Student: The target is a DUF305 domain-containing protein.

Target sequence: MKRFTFSLFALGLLVASPALAQDHSGHAAGMAHDKTSAAYMEAMKRMDAAMASAPMSGKPGVDFAEMMIPHHQSAIDMAKAYLESGENDPTITKIARDVVASQEREIAELRDWLKAHGGQ

Starting binder: LEEFLEAVESLAKSYGNLIRRLREQYEKQEDPEDKEAYFAMMEWVARERQRFLEFAEIIAEEMEAREQ

Folding the sequences together gives this model.
């Protein structure tokens, strides 16, 4: 039986490293907003392109990894854009950081899996 | 916040499209192990979709709190 096991439990005692940005209240929020809007649109465009080009190899693990990696990258790009926006909602910021950390870890796992199986 | 909410909602919708694509592959497979693998992947993606739907709800609630 080919089982695709993803370990989904987050390490509850790990505090993810935050962005290194030392932001000051009142920084140029207007410029950050324009960059943030562009980043969201770029991430959505990449996501749409990845869904349109999804591979149809017939190998379940390959199909999954090839589709999930670019989708995850788009989610990371959106969350990072929020974190760089100057918007400092403590609840949303915490979740956005968790998205970046967990999805970067998952991409690494998916790429490692592809390396082990794609070379075959 | 509103633009971020739209982005997160777009992610959740994209997961729905991914589930549909995986279901198409599930239905094409004759090997029971391959069918089971695609089904497990659909379940994994559904959990991720739910995670992002819950994130969208949190963003919407924070937006409403700011209006008060």
């Amino acid at each position: 039986m080919k089982r695709f096991t993803f370990s989904l439990f987050a390490l509850g005692l790990l505090v993810a490293s935050p962005a290194l940005a030392q932001d000051h209240s009142g920084h140029a929020a207007g410029m950050a907003h324009d960059k943030t809007s562009a980043a969201y649109m770029e991430a959505m465009k990449r996501m749409d392109a990845a869904m349109a080009s999804a591979p149809m190899s017939g190998k379940p693990g390959v199909d999954f990894a090839e589709m999930m990696i670019p989708h995850h990258q788009s989610a990371i790009d959106m969350a990072k854009a929020y974190l760089e926006s100057g918007e400092n909602d403590p609840t949303i910021t915490k979740i956005a950081r968790d998205v970046v950390a967990s999805q970067e870890r998952e991409i690494a796992e998916l790429r490692d899996w592809l390396k082990a199986h794609g070379g075959q | 916040l509103e633009e971020f909410l739209e982005a997160v909602e777009s992610l959740a919708k994209s997961y729905g499209n991914l589930i549909r694509r995986l279901r198409e592959q599930y239905e094409k497979q004759e090997d029971p192990e391959d069918k089971e693998a695609y089904f497990a992947m659909m379940e994994w993606v559904a959990r991720e979709r739910q995670r992002f739907l819950e994130f969208a709800e949190i963003i919407a609630e924070e937006m409403e709190a700011r209006e008060q």

Tutor: All structures and outcomes here come from computation rather than measurement.

Student: What does the replacement F55Y do? Binder F55 rests against target I92 and I95.

Tutor: It is predicted to be harmless but no improvement, so the starting design remains the template, our best so far. The binder shifts: Y55 keeps target I95 and trades I92 for V99, while binder E62 reaches target T91. These exchanges may roughly cancel.

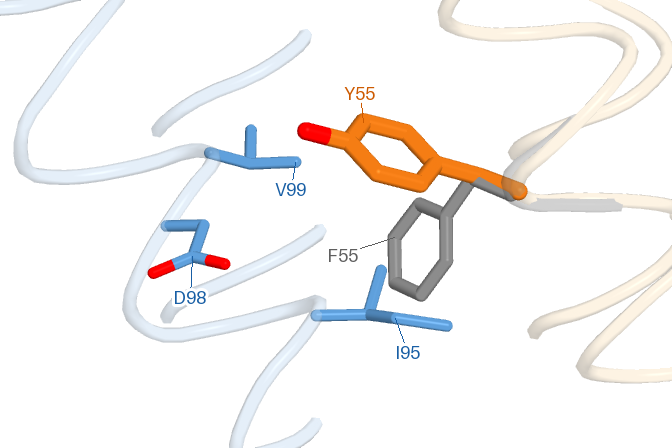
F55Y near target I95, D98 and V99, with the old binder overlaid on the new pose; in close-ups, old side chains are gray, new ones orange and target residues blue. These views use one predicted model apiece and draw its polar contacts as dashes; a bond that most other predictions lack is treated as absent in the text.

Student: And E48N? Binder E48 lies near another negative charge, target E106.

Tutor: This candidate is a poorer predicted binder, with no reliable placement on the target. Removing a repulsion sounds attractive, and the contacts do not explain the loss.

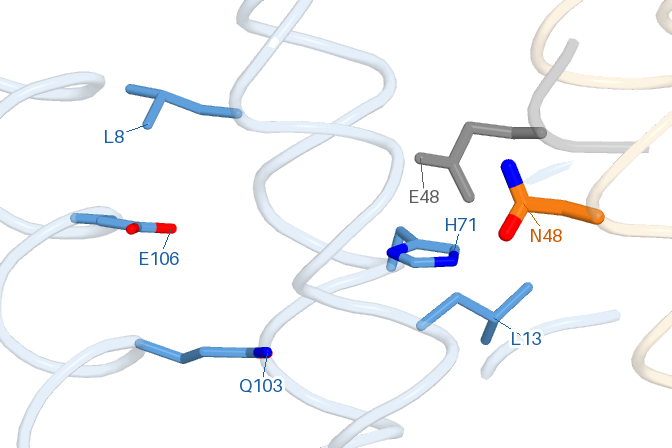
E48N with target H71, Q103 and E106.

Student: What about F4S+I59M? Binder F4 nestles among target Y40, M78, A79, Y82 and I92, and binder I59 also touches I92.

Tutor: The pair is predicted to destabilize the complex. The binder moves, S4 only grazes target M41, M59 finds no lasting partner, and binder R66 loses its salt bridge to target E87. Lost hydrophobic packing is a likely cause, though neither replacement can be blamed alone.

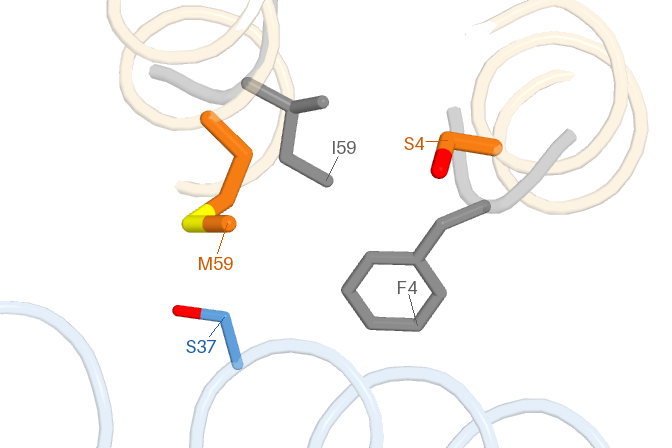
F4S+I59M with target S37, the old binder overlaid on the new pose.

Student: Suppose we take F4W+Y38I? F4 fills that same pocket, while binder Y38 touches target P60 and hydrogen-bonds to D63 and the G58 backbone.

Tutor: Together they are predicted to be harmful, and the pose becomes uncertain. Tryptophan may crowd the pocket, and isoleucine cannot make tyrosine's hydrogen bonds. Either could be responsible.

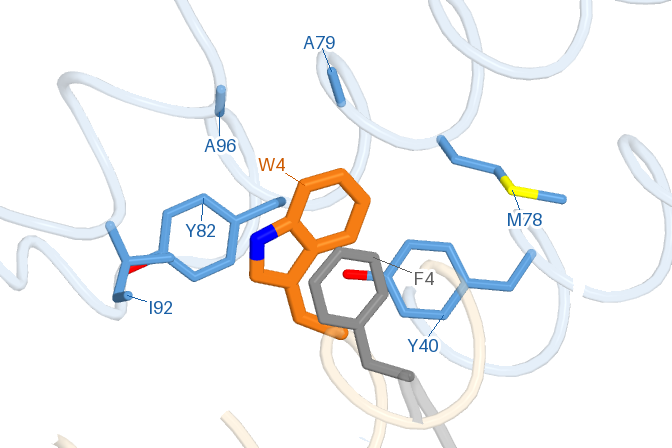
F4W with target Y40, M78, A79, Y82 and I92.

Student: How does S14N fare? Binder S14 touches target M47 and hydrogen-bonds to H71.

Tutor: It gives a poorer predicted binder. The pose shifts, and N14 bonds to target D48 instead. The longer side chain probably cannot fit where serine meets H71.

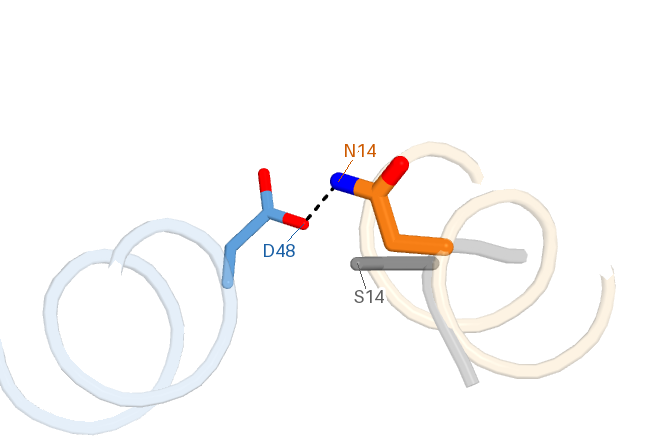
S14N with target D48, the old binder overlaid on the new pose.

Student: What happens with W44Q? Binder W44 lies against target L8, F64, M68 and H72.

Tutor: It is predicted to stabilize the complex, and this candidate becomes the template. Q44 retains only target F64, but binder Y15 and E48 now reach target M68. The bulky ring may have kept those neighbours from settling in.

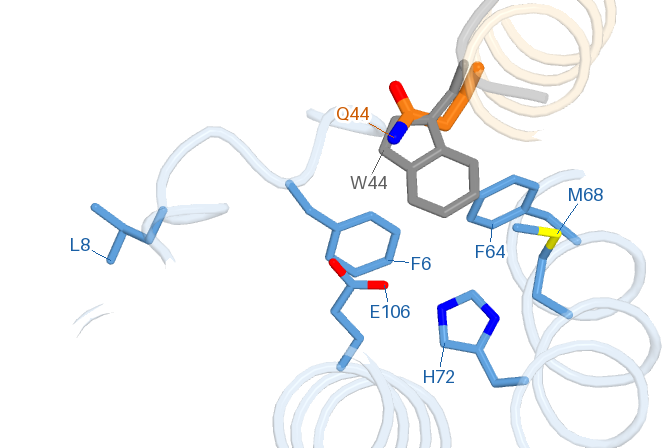
W44Q with target L8, F64, M68 and H72.

Student: Then Y15H? Binder Y15 now contacts target M68 and H71.

Tutor: That is predicted to be harmful. H15 keeps H71, but both it and binder E48 lose target M68. The smaller, more polar ring probably covers the methionine less well.

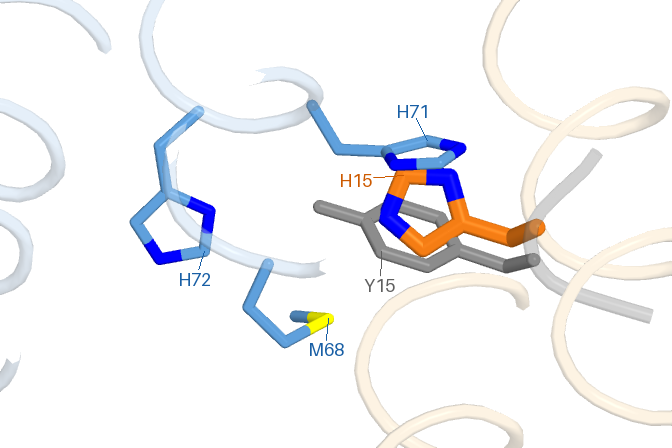
Y15H with target M68, H71 and H72.

Student: And Y15F, at the same spot against M68 and H71?

Tutor: It is predicted to destabilize the complex. F15 keeps both partners and binder R21 gains target M67, yet binder E48 again loses target M68. Since histidine and phenylalanine both lack tyrosine's hydroxyl, that group may help organize this patch.

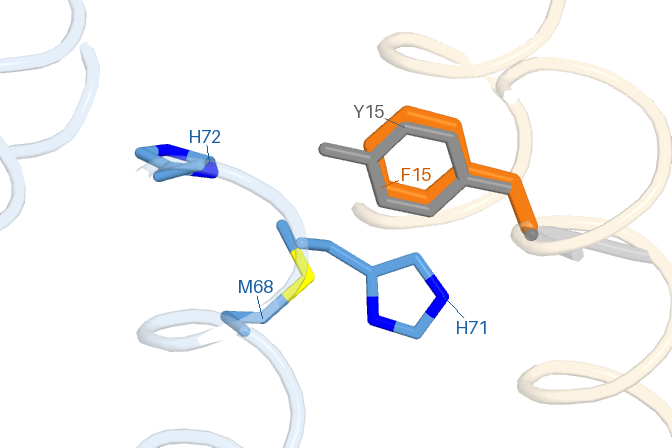
Y15F with target M68, H71 and H72.

Student: What does A7M do? Binder A7 sits against target Y40 and M78.

Tutor: The result is a far poorer predicted binder. The pose moves, M7 merely brushes target M44, and binder F4 loses target Y40 and M78. There seems to be room only for something small, with methionine wedging the helix away.

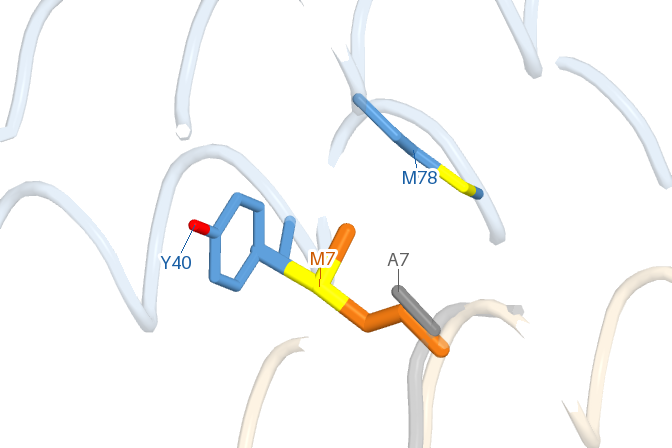
A7M with target Y40 and M78, the old binder overlaid on the new pose.

Student: What about M41I? Binder M41 touches target P60, G61 and F64.

Tutor: It is predicted to be harmful. I41 holds P60 and F64, but the binder shifts. Its first helix gains target M44, while binder L1 loses target Y82 and I92, and binder E3 loses target Y40. Branching next to the backbone may be awkward here.

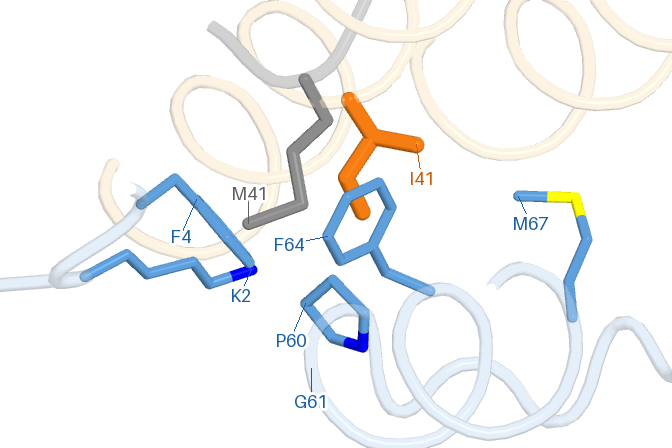
M41I with target P60, G61 and F64.

Student: And M41A, starting from those same contacts with P60, G61 and F64?

Tutor: This one is predicted to be helpful, and we carry it forward in the template. A41 touches only target F64. Taken with the isoleucine result, this suggests a tight spot where a small side chain lets the helix sit comfortably.

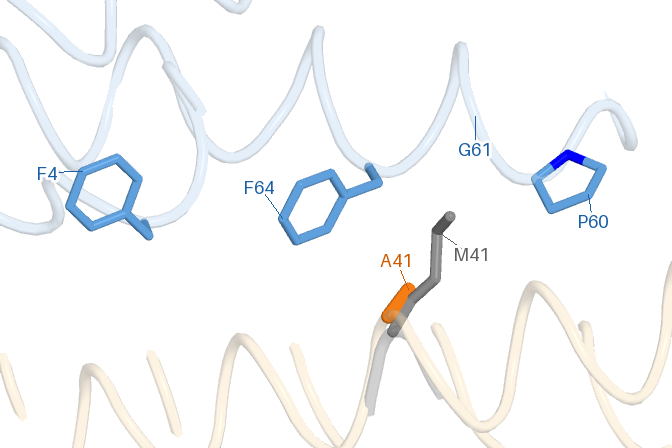
M41A with target P60, G61 and F64.

Student: How does Y15F do on this template, where Y15 still meets target M68 and H71?

Tutor: It is again a poorer predicted binder. F15 has the same partners, so the contacts offer no explanation, but the repeat supports a role for the hydroxyl.

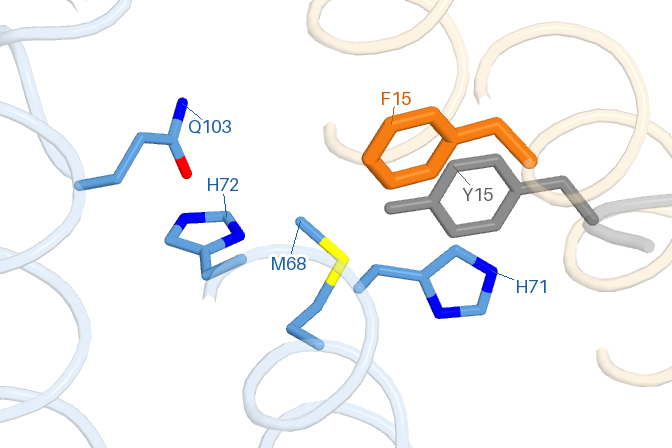
Y15F with target M68, H71, H72 and Q103.

Student: What of S14G? The serine rests on target M47 and hydrogen-bonds to H71.

Tutor: Glycine is predicted to destabilize the complex. It only skims target M51 and H71, although binder L11 picks up target S74. Like asparagine, it gives up the H71 hydrogen bond, which probably matters. Glycine also tends to loosen helices.

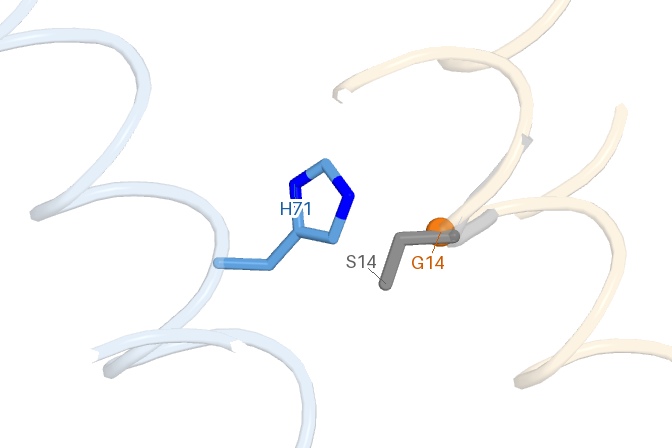
S14G with target H71, the old binder overlaid on the new pose.

Student: What about E3P+N17R? Binder E3 touches target Y40 and hydrogen-bonds to S37, while binder N17 hardly reaches target M51.

Tutor: The pair makes a better predicted binder and becomes the template. P3 keeps Y40 without the S37 bond, and R17 forms a salt bridge with target D48. That charge pairing is a plausible benefit, and proline is often tolerated in a helix's first turn, but the credit cannot be divided.

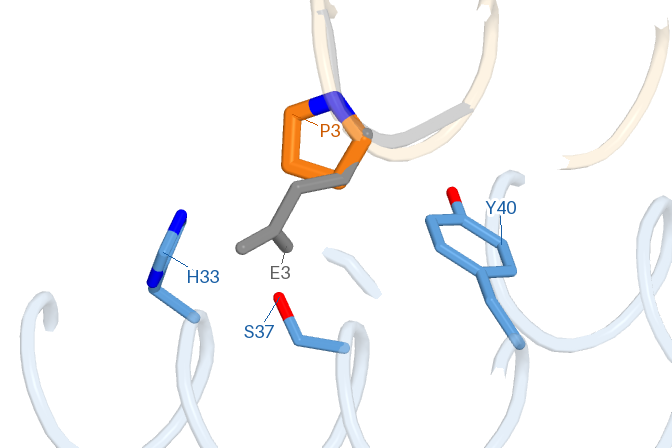
E3P with target H33, S37 and Y40.

Student: And E67L? Binder E67 has no consistent contact with the target.

Tutor: It is predicted to be harmless, with no clear gain, so the template stays. L67 has no lasting partner either, which presumably explains the indifference.

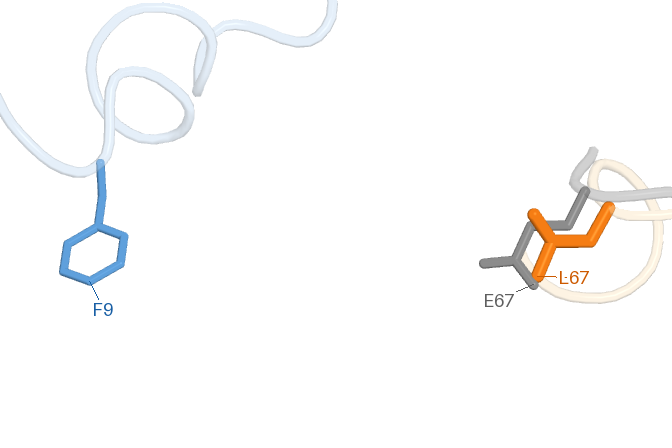
E67L with target F9.

Student: What does I59T do? Binder I59 leans on target I92.

Tutor: It is predicted to be very harmful. T59 scarcely reaches I92, binder F4 loses target M78 and A79, and binder F52 loses target V99. The smaller, polar threonine seems to undermine a hydrophobic cluster involving both binder helices.

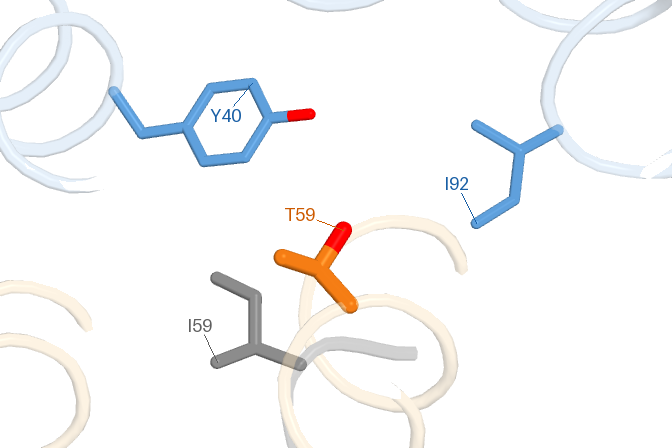
I59T with target Y40 and I92, the old binder overlaid on the new pose.

Student: And I58P? Binder I58 lies against target I95.

Tutor: It is predicted to destabilize the complex severely. P58 still touches I95 and binder F55 gains target V99. However, binder L1, R51 and F52 lose their contacts with target E87, S102 and V99, respectively. Within a helix, proline breaks backbone hydrogen bonding, so distortion is the likely cause.

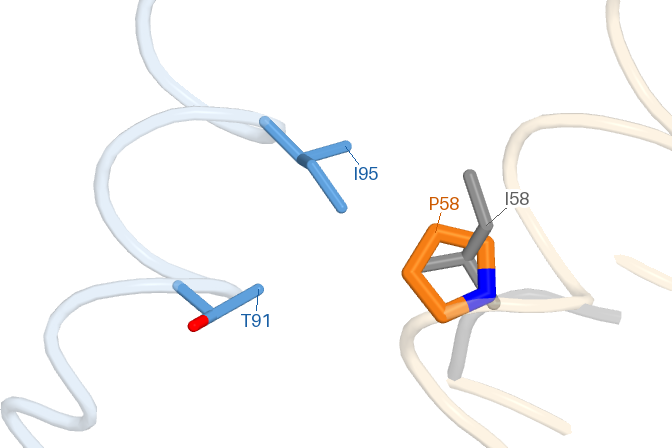
I58P with target T91 and I95, the old binder overlaid on the new pose.

Student: Which design comes out best overall?

Tutor: The template carrying E3P+N17R+M41A+W44Q, a far better predicted binder than the start, with a confidently modelled interface.

Final binder: LEPFLEAVESLAKSYGRLIRRLREQYEKQEDPEDKEAYFAAMEQVARERQRFLEFAEIIAEEMEAREQ

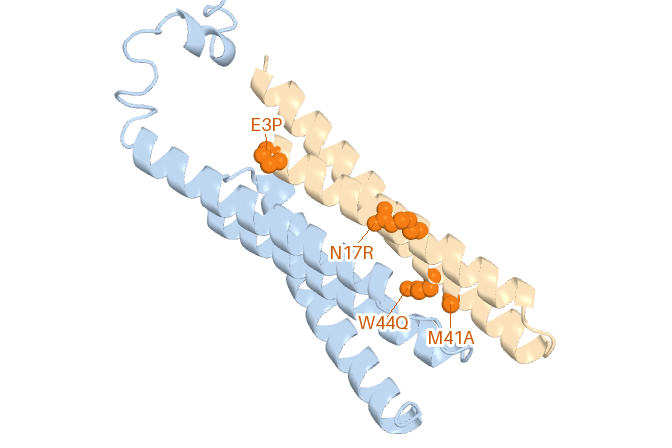
The final complex, with the target pale blue, the binder pale orange and side chains that differ from the start as orange spheres.

Student: So what does this target want from a binder?

Tutor: The predictions favor a hydrophobic face on two intact helices. Binder F4 fills the pocket around target Y40, M78 and Y82, with a small A7 beside it, while L11 and L18 cover the target's methionine-rich surface. Binder F52, F55, I58 and I59 line the target's stretch from I92 to V99.

Polar groups are favored in particular places: binder S14 bonding to target H71, and tyrosine at binder position 15 beside target M68. The best model also pairs binder R17, Y38 and R66 with target D48, D63 and E87, respectively, though none was tested alone. Facing target F64, less bulk is favored, with alanine at binder position 41 and glutamine at 44.

The predictions argue against a large residue at binder position 7, isoleucine at 41, threonine at 59 and proline within the second helix. They also disfavor trading binder E48 for asparagine, despite the like charge nearby.